The starting design is a 93-residue helical minibinder against the antidote component of a bacterial toxin-antitoxin system. Its second helix lies along a target helix and the neighbouring strand, while its third covers that strand and a nearby turn.

Target sequence: MNNLFSYPFKIRLLSKEEGGGYLISFPDFNECISDGETPEEAIKNGFDALQETIDALYNKGFSIPEPFSGSKSKNKIASEISEN

Starting binder: SLYELLEKIQKENGPPFTAVTHNFGNLFKRLMPKSKDMTEKEIEKEAEFQVEAKADRFVKEMGLDPETMKRIAKKVTKEMVKDLKKYKKEYGN

Modelled complex:
Amino acid sequence: MNNLFSYPFKIRLLSKEEGGGYLISFPDFNECISDGETPEEAIKNGFDALQETIDALYNKGFSIPEPFSGSKSKNKIASEISEN
Amino acid sequence: SLYELLEKIQKENGPPFTAVTHNFGNLFKRLMPKSKDMTEKEIEKEAEFQVEAKADRFVKEMGLDPETMKRIAKKVTKEMVKDLKKYKKEYGN
Repeated sequence: MNNLFSYPFKIRLLSKEEGGGYLISFPDFNECISDGETPEEAIKNGFDALQETIDALYNKGFSIPEPFSGSKSKNKIASEISEN
Repeated sequence: SLYELLEKIQKENGPPFTAVTHNFGNLFKRLMPKSKDMTEKEIEKEAEFQVEAKADRFVKEMGLDPETMKRIAKKVTKEMVKDLKKYKKEYGN
């Protein structure tokens, strides 16, 4: 069973032009993103969105990316066309 | 309503759009309490700005189709502004 905390994430500041706040991203899910006004809010929102994404993938019969699969396992969530 | 639109978007576009609709719902929750102290023009400008910023990021970071995101962002802005103005009238001054 994959723990949500098994997936790496990145957090960065969003500039004023980007709308402000903090961005969280999950490389294994083709940079699935969320944000919040604080790092804590961004993390909460990020894992909430990740759980919903996993549920949607499961319900549609897609495989769930493994932790640390990054760009090598990309494209089942966001891509309409695989390179191959 | 916004939530009805977001549910439709999620169902019609599949799993990558779960993050999209979740993020727009969170934006609405953030703007709702702030709208009490904003004019209707400020609501329109802020919602449009924030929705477009998020849409641009979905394209850049998640690789989503720019034309699809542009259409969604316009619909989301329209519904979000409508619902924020309704909230302001019911709970604002």

All structures and binding effects here come from computation, not experiment. Each design is built on, and compared with, the current lead, initially the starting design. Target residues are labelled as such; all others are the binder's.

## Design 1

Q: E61 forms a salt bridge with target R12 and touches target I33, while M32 and T77 make no lasting contact. What do M32→K, E61→Y and T77→E do?

A: They are predicted to be helpful, and this becomes the current lead. Y61 hydrogen-bonds to target R12 and rests on target L23 and I33. Its ring plausibly covers more hydrophobic surface while keeping a polar link, though the other mutations may contribute.

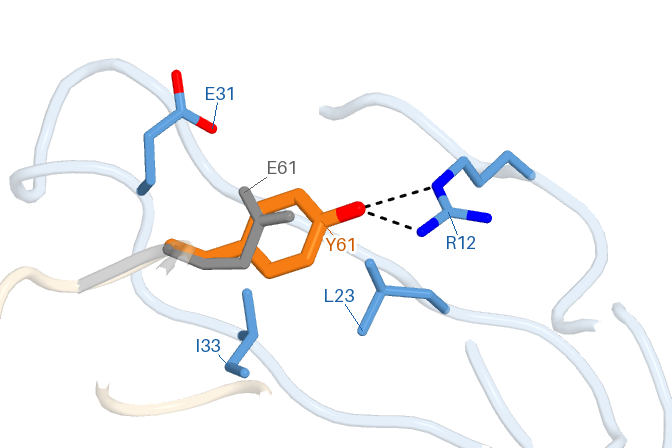
E61→Y beside target R12, L23 and I33, with the old side chain gray, the new one orange and target residues blue. In every panel, a dashed line is a polar contact in that particular model; a bond that most other predictions lack is treated as absent in the text.

## Design 2

Q: P15 nestles against target A56, L57, K60 and F62, N23 hydrogen-bonds to target I33 and S34, and F58 touches target I33. How do P15→D, N23→S and F58→M fare?

A: The predicted loss is large. D15 keeps only target A56 and K60, S23 loses both hydrogen bonds, and M58 hardly reaches target I33. Charge on a hydrophobic patch and a shortened polar side chain may both cost.

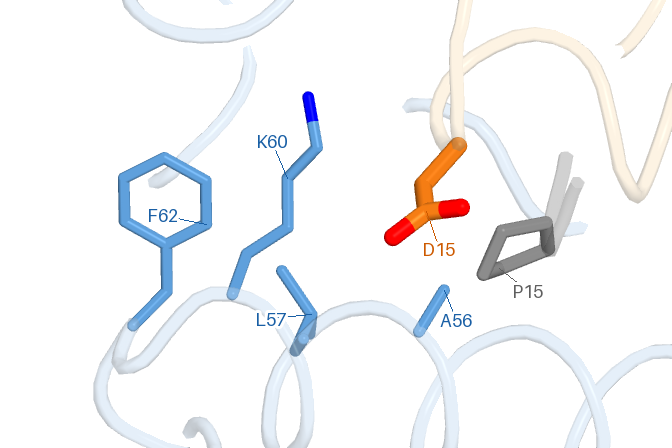
P15→D beside target A56, L57, K60 and F62.

## Design 3

Q: A19 grazes target C32, I33 and T53, while R30 pairs with target D35 and touches target E37. What follows from A19→E and R30→H?

A: The design is predicted to bind far worse. It cannot be placed reliably on the target, so its contacts are unknown. Glutamate may fit poorly in mostly nonpolar surroundings, and histidine probably cannot replace the salt bridge.

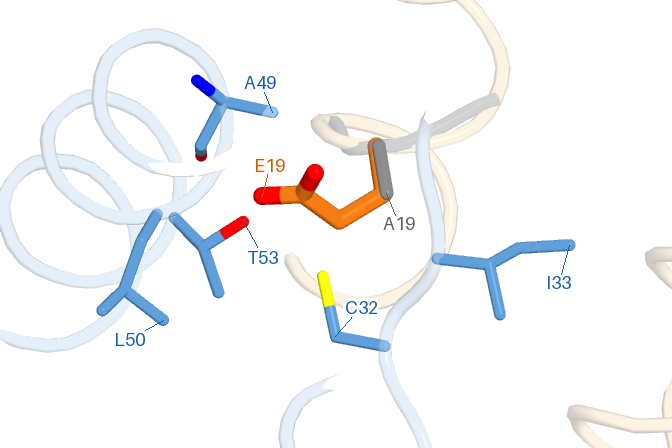
A19→E laid onto the earlier pose, near target C32, I33 and T53.

## Design 4

Q: K54 forms a salt bridge with target D35, and F58 leans on target I33. Do K54→R and F58→W matter?

A: This pair comes out behind in the prediction. Both contacts persist and R30 gains a salt bridge to target E41, but Y61 leaves target I33, perhaps crowded by the tryptophan.

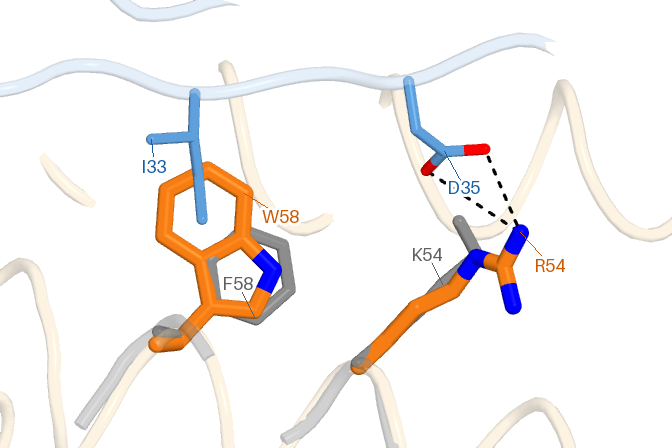
F58→W and K54→R with target I33 and D35.

## Design 5

Q: Q50 hydrogen-bonds to the backbone of target G19, and A53 skims target E18 and G19. What about Q50→F and A53→D?

A: Together they are predicted to be very harmful. F50 finds no stable partner, and R30 loses its salt bridge to target D35. Phenylalanine cannot supply the hydrogen bond, and D53 may be repelled by target E18.

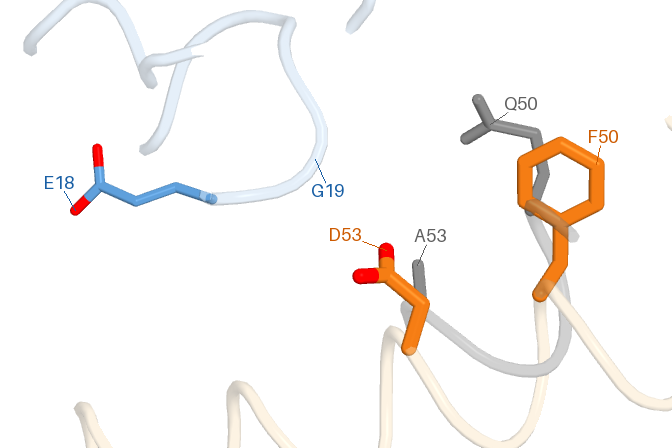
A53→D and Q50→F near target E18 and G19.

## Design 6

Q: F28 has no lasting target contact, and F58 sits on target I33. How do F28→L and F58→H compare?

A: They bring a predicted gain and carry forward. H58 still sits on target I33, L28 stays off the interface, and M62 loses a backbone hydrogen bond to target N30. These contacts do not explain the gain.

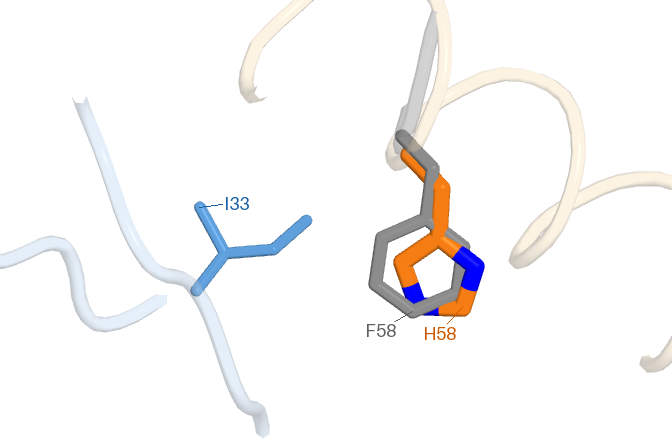
F58→H against target I33.

## Design 7

Q: T18 touches target E52 and T53, and H22 lies across target N45, D48, A49 and E52. What happens with T18→Y and H22→D?

A: Predicted binding is much worse. Y18 meets target A56 instead, and D22 retains only glancing contacts. Replacing a ring with a negative charge beside target D48 and E52 is a likely contributor.

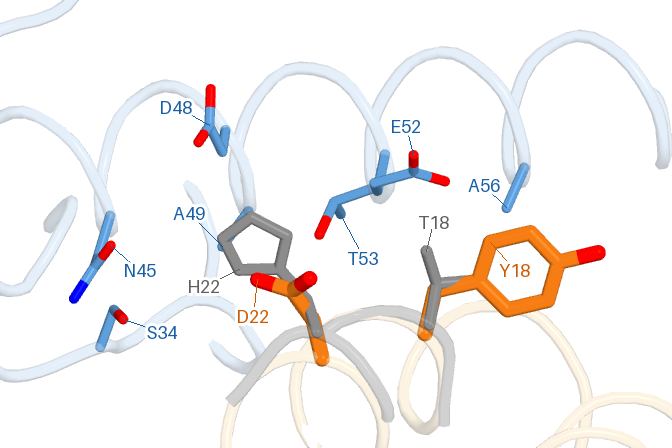
H22→D and T18→Y along target N45, D48, E52 and A56.

## Design 8

Q: A19 brushes target C32, I33 and T53, N26 just reaches target S34 and N45, and H58 touches target I33. Where do A19→Q, N26→T and H58→Y land?

A: They come out far behind in the prediction. Q19 contacts target C32 and A49 and hydrogen-bonds to target S34, while T26 and Y58 add nothing. P15 loses target A56 and Y61 loses target I33, suggesting that added bulk unsettles the fit.

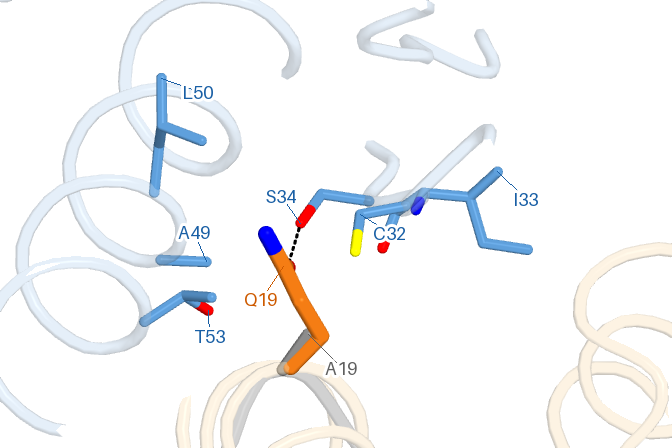
A19→Q among target C32, S34 and A49.

## Design 9

Q: F49 rests on target G19, while H58 and M62 both meet target I33. What is the effect of F49→Y, H58→I and M62→Y?

A: A large predicted loss results. Y49 hydrogen-bonds to the target backbone at K16, and Y62 does so at target E31, C32 and I33. However, I58 scarcely reaches target I33 and N23 lets go of target S34, which may outweigh the new bonds.

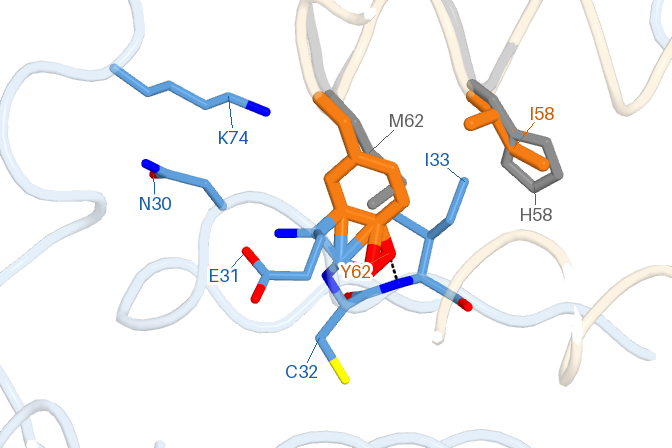
M62→Y and H58→I near target E31, C32 and I33, with the old binder laid onto the new pose.

## Design 10

Q: Q10 has no regular target partner, and T18 touches target E52 and T53. What do Q10→G and T18→A change?

A: The design is predicted to bind better and becomes the current lead. A18 keeps target E52, and the backbones of G10 and N13 now hydrogen-bond to target K60. Smaller residues may let the chain settle closer, though neither mutation is tested alone.

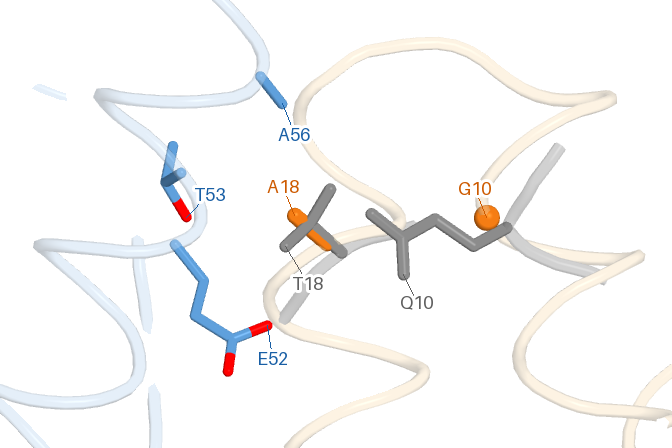
T18→A and Q10→G, with target E52, T53 and A56.

## Design 11

Q: F49 covers target G19, and A53 lightly touches target E18 and G19. How do F49→M and A53→N perform?

A: They are predicted to be harmful. M49 loses contact, N53 adds none, and Q50, R30 and K34 each lose a polar link. The flat ring may help seat the third helix on the target's glycine.

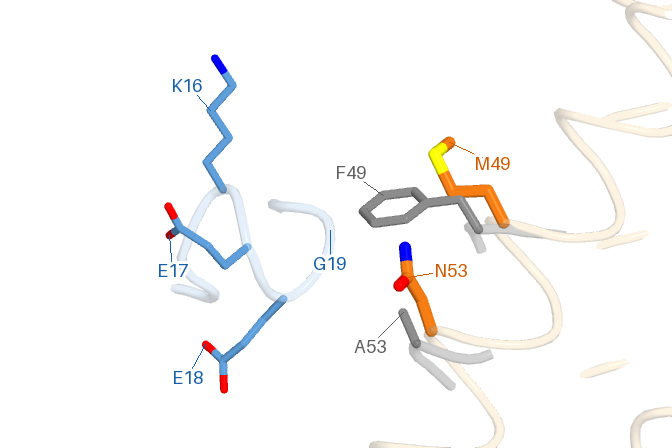
A53→N and F49→M beside target K16 through G19.

## Design 12

Q: N26 grazes target S34 and N45, and A53 grazes target E18 and G19. R57 touches target L14, bonds to the backbone of target E18 and pairs with target D35. What comes of N26→F, A53→H and R57→W?

A: The prediction puts them far behind. All three rings find surfaces to rest on, and W57 keeps the backbone bond. The salt bridge disappears, along with hydrogen bonds from G10 and Q50, and extra packing apparently cannot compensate.

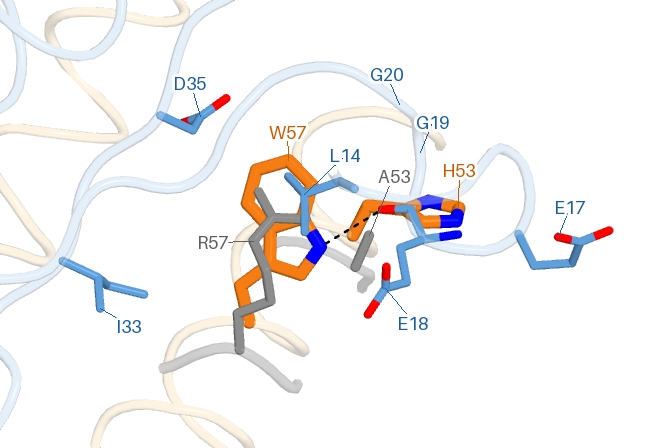
R57→W and A53→H near target L14, E18, G19 and D35.

## Design 13

Q: N23 hydrogen-bonds to target I33 and S34, R30 pairs with target D35, and M62 touches target I33. How do N23→H, R30→T and M62→V turn out?

A: There is a steep predicted loss. H23 bonds to target D35 instead, T30 forms no salt bridge, and V62 touches target E31 and I33. Losing the original polar links to the strand probably matters.

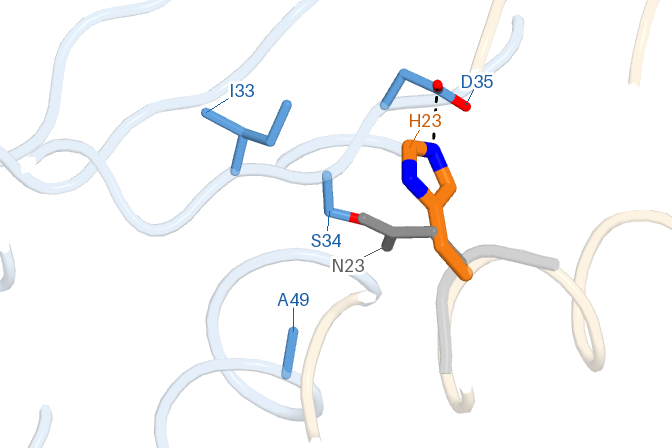
N23→H beside target I33, S34 and D35.

## Design 14

Q: A19 skims target C32, I33, A49 and T53, and R30 engages target D35 and E37. What about A19→S with R30→F?

A: This design is predicted to bind far worse. S19 sits much as alanine does and F30 still touches target E37, but the salt bridges from positions 30 and 34 vanish. Removing positive charge from this acidic stretch seems the likelier cause.

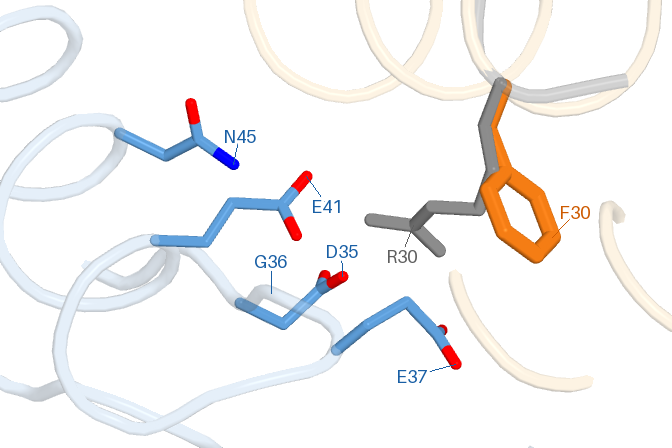
R30→F near target D35, E37 and E41.

## Design 15

Q: R57 engages target L14, E18 and D35, while Y61 bonds to target R12 and covers target L23 and I33. What do R57→F and Y61→W bring?

A: They are predicted to be strongly harmful. Both rings lie on target L23 and I33, but the salt bridge to target D35 and hydrogen bonds to target E18 and R12 are gone. Hydrophobic contact alone appears insufficient here.

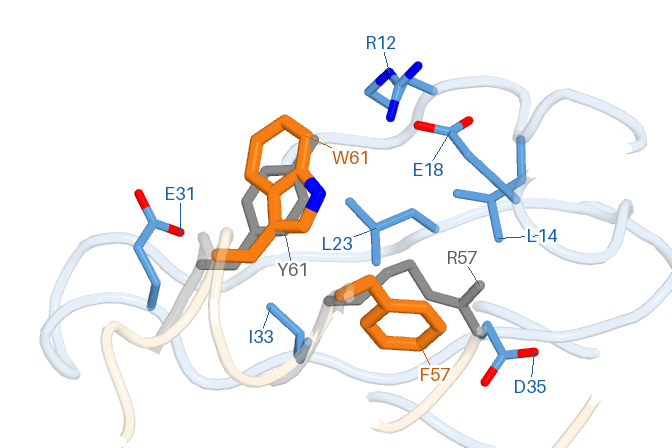
R57→F and Y61→W among target R12, L23, I33 and D35.

## Design 16

Q: A19 lightly meets target C32, I33, A49 and T53, and K34 pairs with target E37. How do A19→Y and K34→R fare?

A: They fall far behind in the prediction. Y19 reaches further, to target F26 and L50, but R34 loses its partner, and G10 and N13 release target K60. The large ring may wedge the proteins apart.

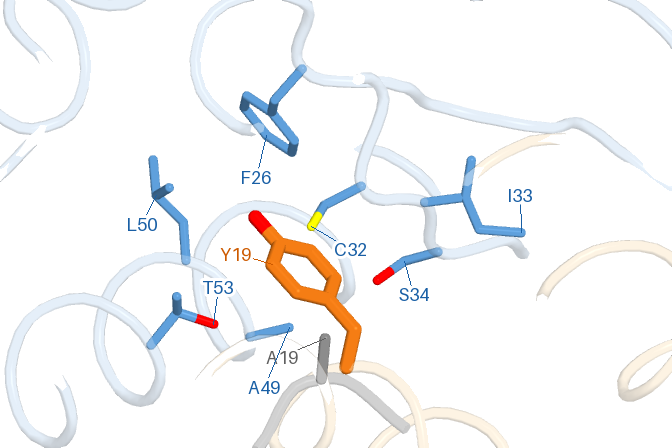
A19→Y among target F26, C32, I33, A49, L50 and T53.

## The final design

Design 10 is best overall, with a confidently modelled interface and far better predicted binding than the start. It carries Q10→G, T18→A, F28→L, M32→K, F58→H, E61→Y and T77→E.

Final binder: SLYELLEKIGKENGPPFAAVTHNFGNLLKRLKPKSKDMTEKEIEKEAEFQVEAKADRHVKYMGLDPETMKRIAKKVEKEMVKDLKKYKKEYGN

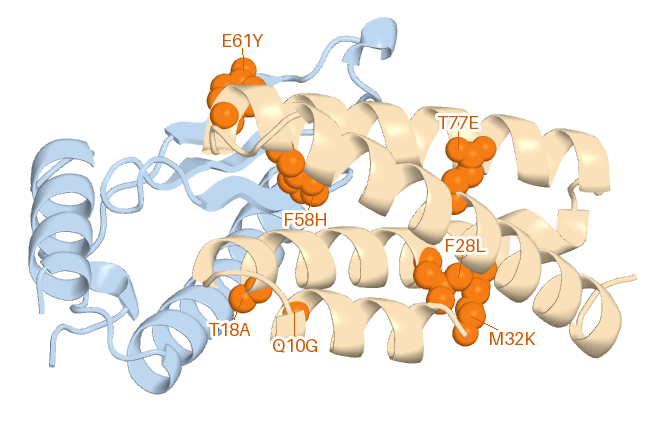
The final complex, with the target pale blue, the binder pale orange and mutated side chains as orange spheres.

## What this target wants

Because mutations come in groups, single-position preferences are inferences. The predictions favor positive side chains, R30, K34, K54 and R57, facing target D35 and E37, and amides at N23 and Q50 that bond to the target backbone. They favor P15 on the hydrophobic patch around target L57, H22 along the target helix, F49 over target G19, and H58, Y61 and M62 around target I33, with tyrosine supplying both packing and a hydrogen bond.

The favored designs keep positions 10, 18 and 19 small. They avoid negative charge at 15, 19, 22 and 53, and do not trade salt bridges or hydrogen bonds for aromatic bulk.